User: The target is a bacterial STAS domain-containing protein: MKPIFECDGEVCHISGATTFSYLDGLSKDLLTHAGKQQDMKIDLKQVSDCDSAFVALLMACLQIKKKQNQTLSLFGCPKKVLEMIDVYGLAESGIQIG

The starting binder is a nanobody, numbered sequentially along its chain: QVQLQESGGGTVQPGGSLKLSCSAAPEPGFSIDEMGWFRQAPGQEREFVAGIKWSGGSTYYADSVKGRFTISRDNAMNAVYLQMNSVKAEDTAVYYCAALGIGRGDNLIILELYWGQGTQVTVSS

Modelled complex:
Amino acid sequence: MKPIFECDGEVCHISGATTFSYLDGLSKDLLTHAGKQQDMKIDLKQVSDCDSAFVALLMACLQIKKKQNQTLSLFGCPKKVLEMIDVYGLAESGIQIG
Amino acid sequence: QVQLQESGGGTVQPGGSLKLSCSAAPEPGFSIDEMGWFRQAPGQEREFVAGIKWSGGSTYYADSVKGRFTISRDNAMNAVYLQMNSVKAEDTAVYYCAALGIGRGDNLIILELYWGQGTQVTVSS
């Protein structure tokens, strides 16, 4: 299922599959948004599938936010995303999990 | 960091076959989690073609190439291959190798997506 990235004010929403096969299109949307001079808040409640490629994309966004002295916050993380963050030791990366 | 080098592109007739190769050269401390192929025809968005997970070797394909293309790997060489059979004019594109790399720096795992420079495939009669 093709992922959709939509922003409603300060919070953006991702729905669909955030796997390796869809990463190129999704990365354009997320990296463009991460370049803005504002904290990045993403609701993941409607993510239907994901893999380590999605976590890599989130880390790329975090790198941009850190250079801007801003934050990346994730809400509604799927269990699979939380498990990958734990397995990869990324709890101390600076990514905020709400 | 991971460096990617594609090869094997060229001109092929419709119905013919071509094999693409991509070698990965991870820097010390980096390894490959997944590799795959994407392609971009002129004026089009880059699209997924095929992927292979490094652990377990699971493969998956875009619908447009299922049954015609096969992705495979050589773990010893850190290489991935795309066997293109029964090629069609619509397969004409620049083919990019992509890899998801895992590295460790300053007690933090690094997950990054790397792209090759691309290799041209042209299907023409």
């Amino acid at each position: 299922m093709k992922p959709i990235f939509e922003c409603d004010g300060e919070v953006c929403h991702i729905s669909g599959a955030t796997t390796f096969s869809y990463l190129d299109g999704l990365s354009k949307d997320l990296l463009t948004h991460a370049g803005k001079q504002q904290d990045m808040k993403i609701d993941l409640k409607q993510v239907s599938d994901c893999d380590s490629a999605f976590v890599a994309l989130l880390m790329a966004c975090l790198q941009i936010k850190k250079k801007q002295n801003q934050t990346l916050s994730l809400f509604g993380c799927p269990k699979k995303v939380l498990e990958m963050i734990d397995v990869y030791g990324l709890a101390e990366s600076g990514i905020q999990i709400g | 960091q991971v460096q990617l080098q594609e090869s094997g592109g060229g001109t092929v007739q419709p119905g013919g076959s071509l094999k693409l190769s991509c070698s990965a050269a991870p820097e010390p401390g980096f390894s490959i989690d997944e590799m795959g192929w994407f392609r971009q025809a002129p004026g089009q968005e880059r699209e997924f073609v095929a992927g292979i997970k490094w652990s377990g070797g699971s493969t998956y394909y875009a619908d447009s190439v299922k049954g015609r293309f096969t992705i495979s790997r050589d773990n010893a060489m850190n290489a991935v291959y795309l066997q293109m059979n029964s090629v069609k004019a619509e397969d004409t594109a620049v083919y990019y190798c992509a890899a998801l790399g895992i590295g460790r720096g300053d007690n933090l795992i690094i997950l990054e997506l790397y792209w090759g420079q691309g290799t041209q495939v042209t299907v023409s009669s």

Expert: All structures and effects of edits described here are computed predictions, not measurements.

User: Would the Leu100→Asp/Ile102→Val candidate bind less well than its parent, the starting nanobody?

Expert: Yes, it is predicted to bind less well. In the parent's CDR3, Leu100 rests against the target's Ser52 and Ala53, while Ile102 only grazes target Tyr88. The candidate has no reliable pose, so its contacts are unknown. Burying a charge in place of leucine is a plausible cost, though either edit could contribute.

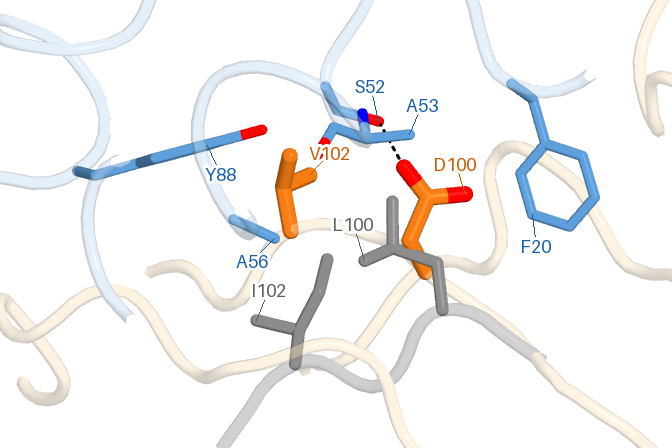
Leu100→Asp/Ile102→Val near target Ser52, Ala53 and Tyr88, with old side chains gray, new ones orange and target residues blue. Dashes in these pictures mark polar contacts in a single prediction; the description keeps to bonds found in a majority of the models.

User: Does Asp33→Tyr/Leu100→Ala strengthen binding?

Expert: No, predicted binding gets weaker. The parent's Asp33, in CDR1, hydrogen-bonds to target Ser52, which binder Leu100 also touches. Tyrosine may be too bulky to keep that bond and alanine too small to fill leucine's space, but the candidate's placement is too uncertain to tell.

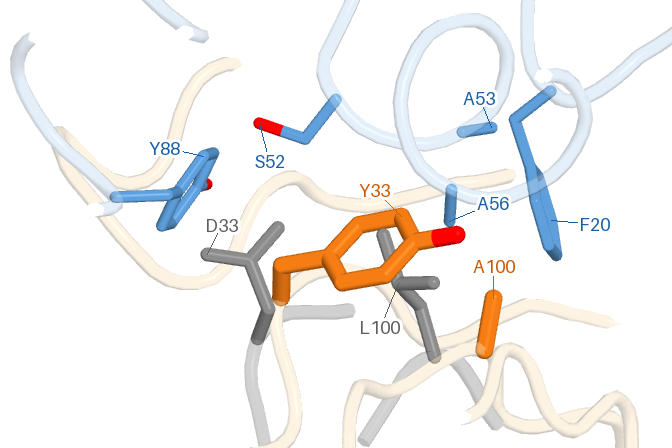
Asp33→Tyr/Leu100→Ala with target Phe20, Ser52 and Ala53.

User: Is binding better after Tyr60→Phe/Leu111→Tyr, or not?

Expert: It is predicted to be worse. Tyr60 in CDR2 only brushes the target's Phe20 and Ser21, whereas Leu111 in CDR3 nestles against target Val55, Ala56 and Tyr88. No dependable pose emerges. A larger, polar-tipped ring may fit that hydrophobic patch poorly, though its effect isn't isolated.

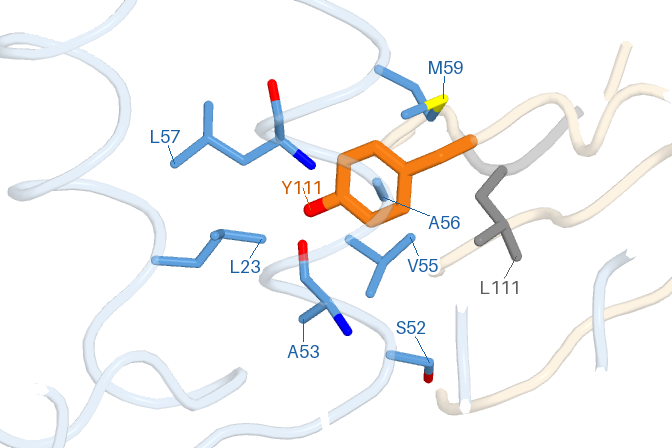
Leu111→Tyr overlaid on the parent's pose, beside target Val55, Ala56 and Met59.

User: Rank Gly36→Ile/Leu100→Lys against the parent: which binds more strongly?

Expert: The parent does, in the prediction. Its Gly36, in CDR1, lies at the edge of contact with target Phe20. Isoleucine adds bulk there, while lysine brings a charge to where Leu100 meets target Ser52 and Ala53. Either could disturb the fit, but the candidate can't be placed reliably.

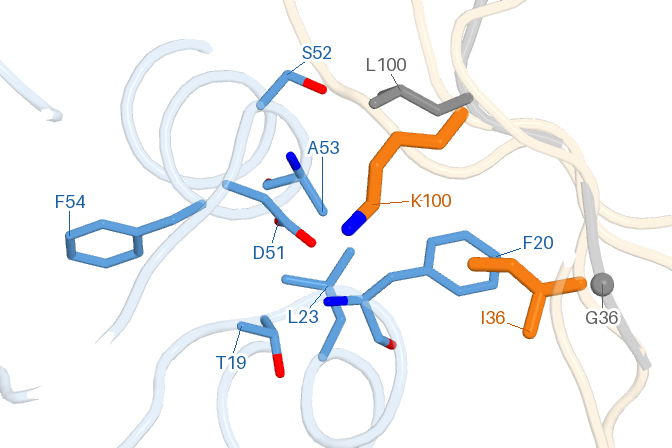
Gly36→Ile/Leu100→Lys overlaid on the parent's pose, near target Phe20, Ser52 and Ala53.

User: How does Glu34→Gln/Ile109→Val look for binding?

Expert: Promising: predicted binding improves, and this candidate becomes the parent. Glu34 in CDR1 lies against target Phe20 but holds its negative charge near target Asp51. Neutral glutamine keeps the ring contact and hydrogen-bonds to the target's Asp51 and Ser52. In CDR3, Val109 touches target Tyr88 as isoleucine does. Elsewhere, binder Tyr60 settles against Phe20 and binder Lys53 loses its salt bridge to Asp51. Trading repulsion for hydrogen bonds is a likely benefit, although the edits aren't separated.

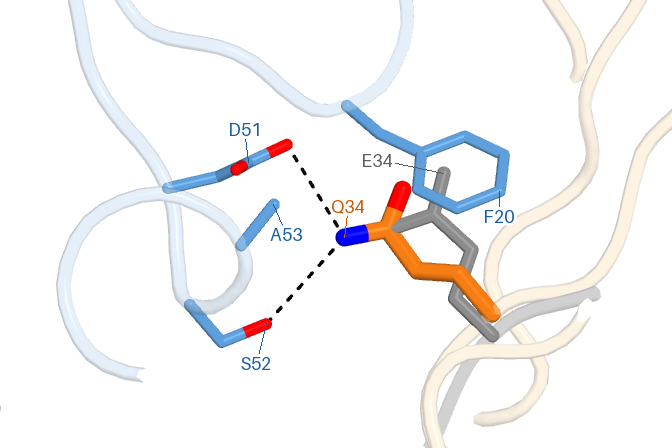
Glu34→Gln with target Phe20, Asp51 and Ser52.

User: Does Gly36→Tyr/Leu111→Ile favour binding or disfavour it?

Expert: It strongly disfavours it in the prediction, leaving no trustworthy pose. Tyrosine may crowd target Phe20, which glycine hardly touches. Isoleucine is hydrophobic like leucine but branches nearer the backbone, so it could also sit differently against target Val55, Ala56 and Tyr88.

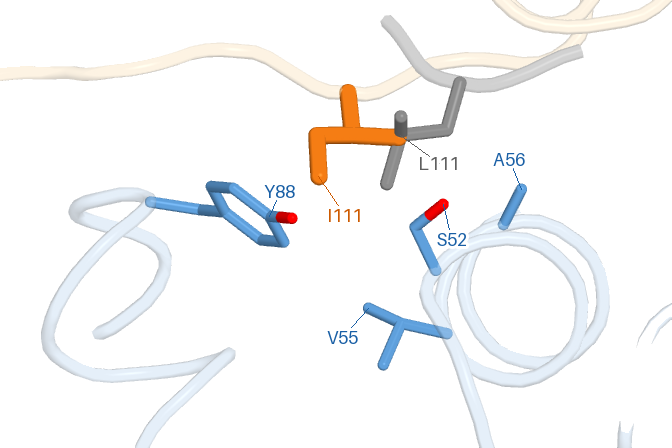
Leu111→Ile with target Val55, Ala56 and Tyr88.

User: Would the Leu100→Val candidate bind less well than the parent?

Expert: No, it is predicted to bind far better, and it becomes the parent. Valine keeps leucine's contacts with target Ser52 and Ala53 and adds target Phe20. The binder's Leu111 now also reaches Ser52, and its Leu113 reaches target Ala56 and Leu57. This edit alone accounts for the gain, perhaps because a compact hydrophobic side chain lets CDR3 settle closer.

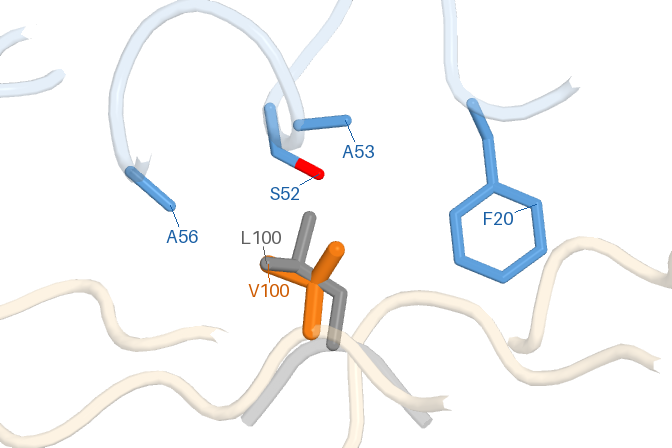
Leu100→Val with target Phe20, Ser52 and Ala53.

User: Does Gly56→Ser/Leu113→Val strengthen binding?

Expert: Yes, modelled binding strengthens, and both edits are carried forward. Binder position 56, in CDR2, has no consistent target contact before or after. In CDR3, Val113 keeps target Leu23 but gives up target Ala56 and Leu57. The framework's Phe38 gains Leu23, binder Lys53 regains its salt bridge to target Asp51, and binder Leu111 leaves target Met59. The shorter side chain may let its neighbours seat better, but these mixed changes don't establish a cause.

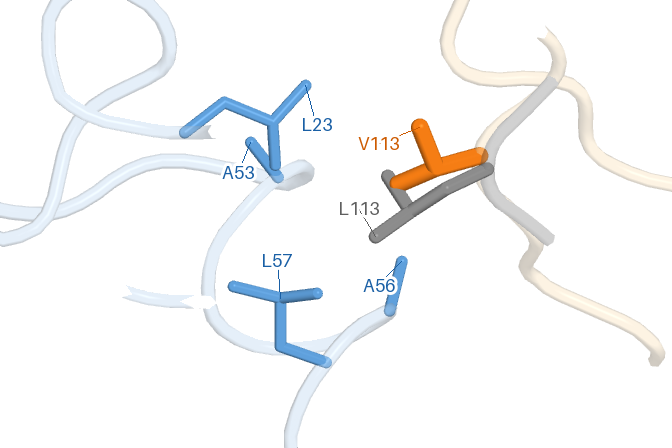
Leu113→Val with target Leu23, Ala56 and Leu57.

User: Is binding better after Gly36→Pro, or not?

Expert: It is predicted to be far worse, with no reliable pose. Glycine makes only glancing contact with target Phe20, so its value may lie in the room it leaves or the backbone shape it allows. Proline fills space, restricts the backbone and removes an amide hydrogen.

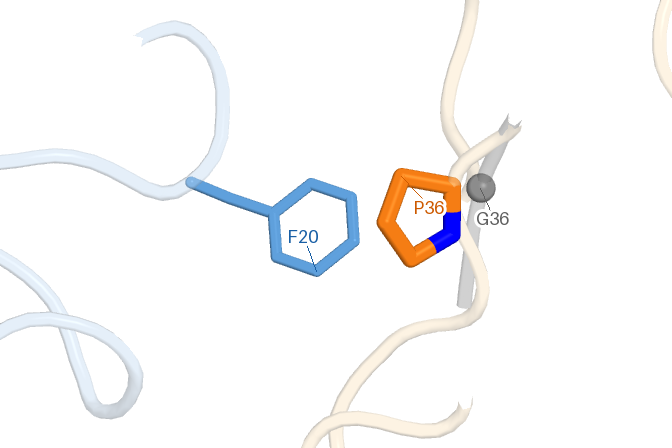
Gly36→Pro overlaid on the parent's pose, beside target Phe20.

User: Rank Ala98→Asp/Val113→Leu against the parent: which binds more strongly?

Expert: The parent is expected to bind more strongly. At CDR3 position 98, aspartate skims target Phe20 as alanine does, putting a charge beside a nonpolar ring. Leu113 recovers target Ala56 and Leu57, but binder Phe38 shifts from target Leu23 to Ser21, and binder Lys53 loses its bridge to target Asp51. Either edit could be responsible; leucine's wider reach doesn't secure a better result.

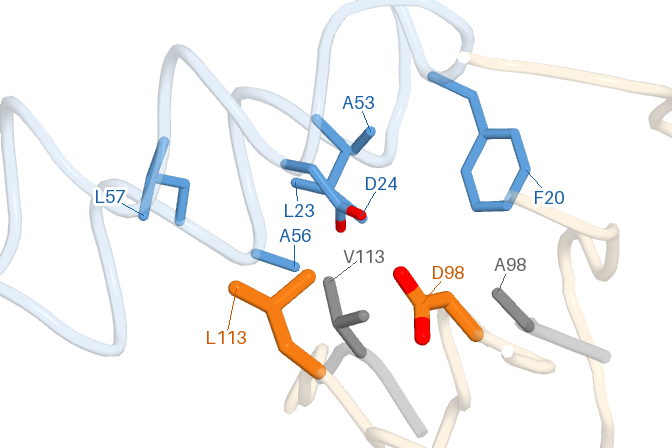
Ala98→Asp/Val113→Leu with target Phe20, Leu23, Ala56 and Leu57.

User: How does Gln34→Arg/Glu112→Gln look for binding?

Expert: Promising: computed binding improves, making this the new parent. Arg34 keeps the contact with target Phe20 and the hydrogen bond to target Ser52. It also lies against target Asp51 and forms a salt bridge with it, while binder Lys53 loses its own. Binder Ala98 now rests on Phe20. CDR3 position 112 only grazes target Ala56 either way. Pairing opposite charges is an appealing explanation, though removing the charge at 112 may also help.

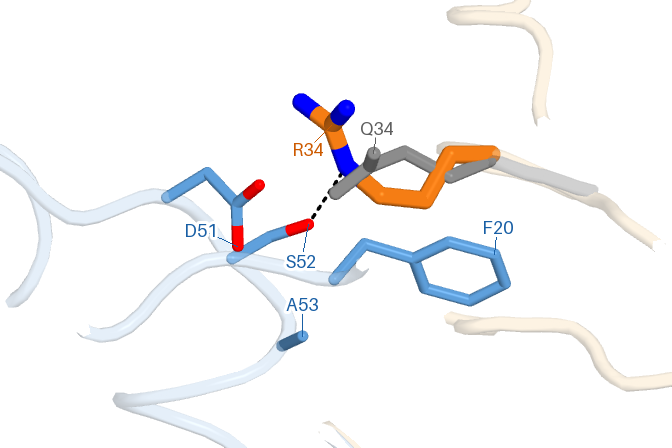
Gln34→Arg with target Phe20, Asp51 and Ser52.

User: Does Asp33→Asn/Val109→Ala favour binding or disfavour it?

Expert: It disfavours predicted binding by a wide margin. Asn33 still hydrogen-bonds to target Ser52, but binder Arg34 no longer does. Val109 sits against target Leu90 in the parent, whereas alanine merely brushes target Tyr88. Binder Ala98 also loses target Phe20, and new contacts from binder Leu111, Val113 and Trp115 don't compensate. A disturbed polar network and lost hydrophobic contact may both matter.

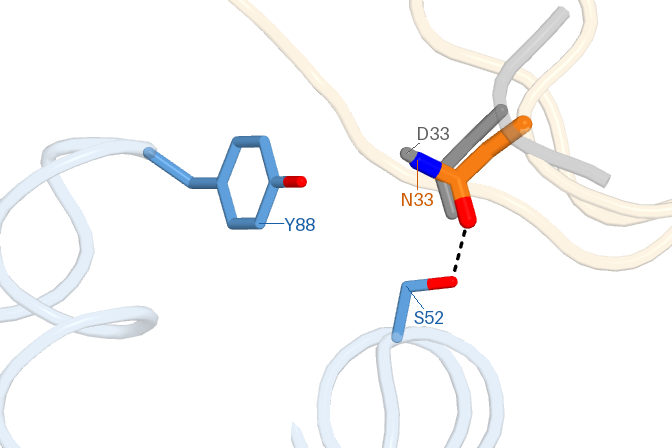
Asp33→Asn with target Ser52 and Tyr88.

User: Would the Val100→Phe/Val109→Ile candidate bind less well than the parent?

Expert: Yes, far less well in the prediction, and its pose is uncertain. Val100 fits against the target's Phe20, Ser52 and Ala53, where a phenyl ring probably lacks room, consistent with valine outperforming leucine. Isoleucine also enlarges the side chain facing target Leu90 and may share the blame.

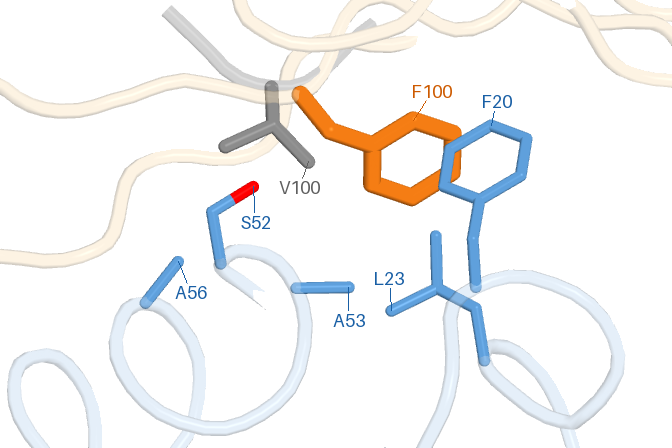
Val100→Phe overlaid on the parent's pose, near target Phe20, Ser52 and Ala53.

User: Does Leu111→Gly/Val113→Ala strengthen binding?

Expert: No, modelled binding gets much weaker. Glycine gives up leucine's packing against target Val55, Ala56 and Tyr88, and only skims the helix from Ala56 to Gln63. Ala113 still touches target Leu23. Nearby contacts rearrange, with binder Val100 trading target Ser52 for Leu23 and binder Ala98 losing target Phe20. This suggests a lost hydrophobic anchor, though both edits remove bulk.

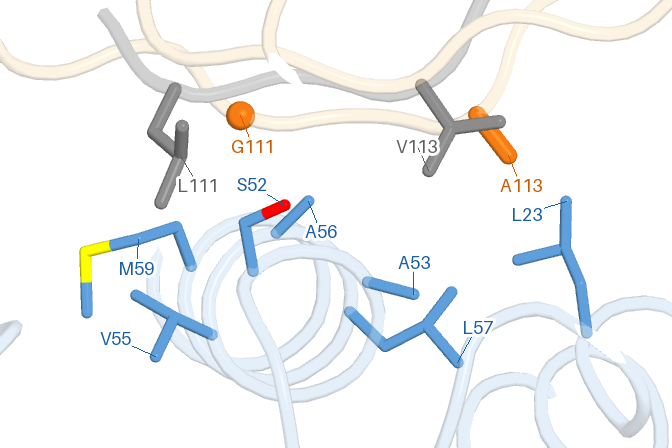
Leu111→Gly/Val113→Ala with target Leu23, Val55, Ala56 and Met59.

User: Is binding better after Gly36→Lys/Gln112→His, or not?

Expert: It is predicted to be much worse, with no dependable pose. In the parent, Gly36 lightly touches target Phe20, and Gln112 does the same with target Ala56. Histidine's part is unknown, but the result fits the idea that binder position 36 has little room, as with isoleucine, tyrosine and proline.

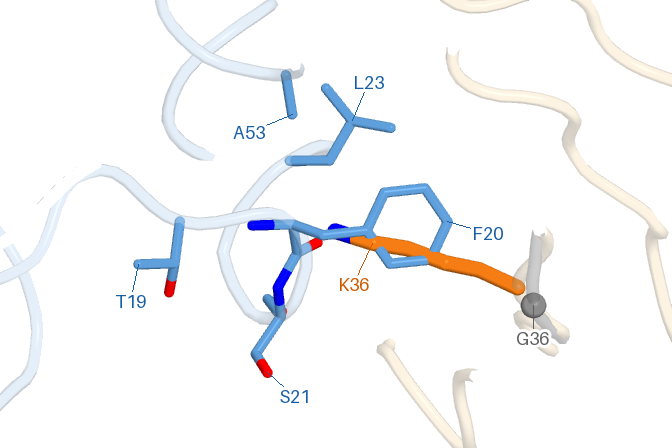
Gly36→Lys overlaid on the parent's pose, near target Thr19, Phe20 and Ser21.

User: Rank Asp33→Met against the parent: which binds more strongly?

Expert: The parent, by a large predicted margin. Methionine touches target Ser52 but loses aspartate's hydrogen bond to it, and binder Arg34 loses its bond to that serine too. The Asn33 candidate also lacks the arginine's bond, so aspartate's charge may help hold its neighbour in position.

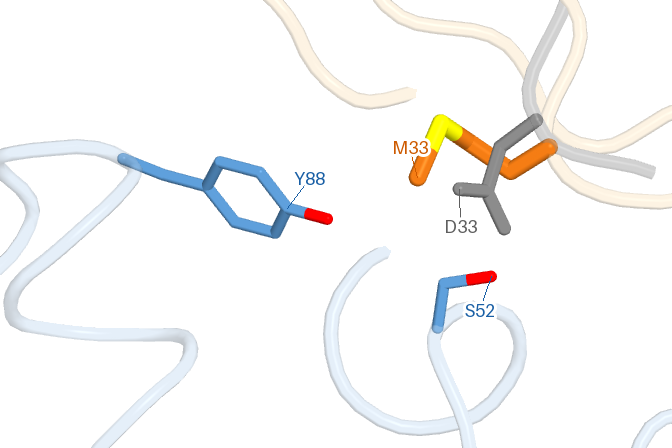
Asp33→Met with target Ser52 and Tyr88.

User: Which design is best overall?

Expert: The one carrying Glu34→Arg/Gly56→Ser/Leu100→Val/Ile109→Val/Glu112→Gln/Leu113→Val. It has a confidently modelled interface and is predicted to bind far better than the starting nanobody.

Its sequence is: QVQLQESGGGTVQPGGSLKLSCSAAPEPGFSIDRMGWFRQAPGQEREFVAGIKWSSGSTYYADSVKGRFTISRDNAMNAVYLQMNSVKAEDTAVYYCAAVGIGRGDNLVILQVYWGQGTQVTVSS

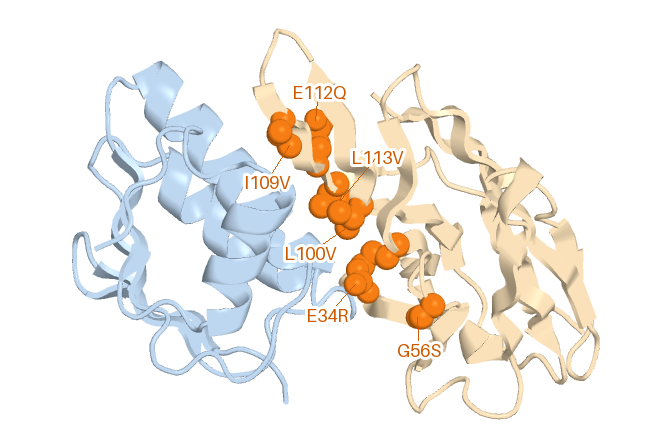
The final complex, with the target pale blue, the binder pale orange and side chains that differ from the start as orange spheres.

User: What does this target want from a binder?

Expert: The predictions favour closely fitted hydrophobic contacts beside a small polar network. In that network, binder Asp33 hydrogen-bonds to target Ser52, while binder Arg34 bonds to the same serine and pairs with target Asp51.

Compact side chains suit the surface around target Phe20, Leu23 and Ala53. The binder's Val100 has the clearest support, with Ala98 and Val113 alongside it. Binder Leu111 covers target Val55, Ala56 and Tyr88, while binder Ile102 and Val109 meet target Tyr88 and Leu90 respectively. The framework adds Phe38, Phe48 and Trp115 around target Phe20 and Leu23, plus a salt bridge from Arg46 to target Asp24, though no candidate tests those positions.

The predictions argue most directly against methionine at binder position 33 and proline in place of Gly36. Less certainly, because the edits come in pairs, they discourage other bulky replacements for Gly36, negative charge at 34 or 98, charged, aromatic or very small residues at 100, trimming Val109 to alanine, and replacing Leu111.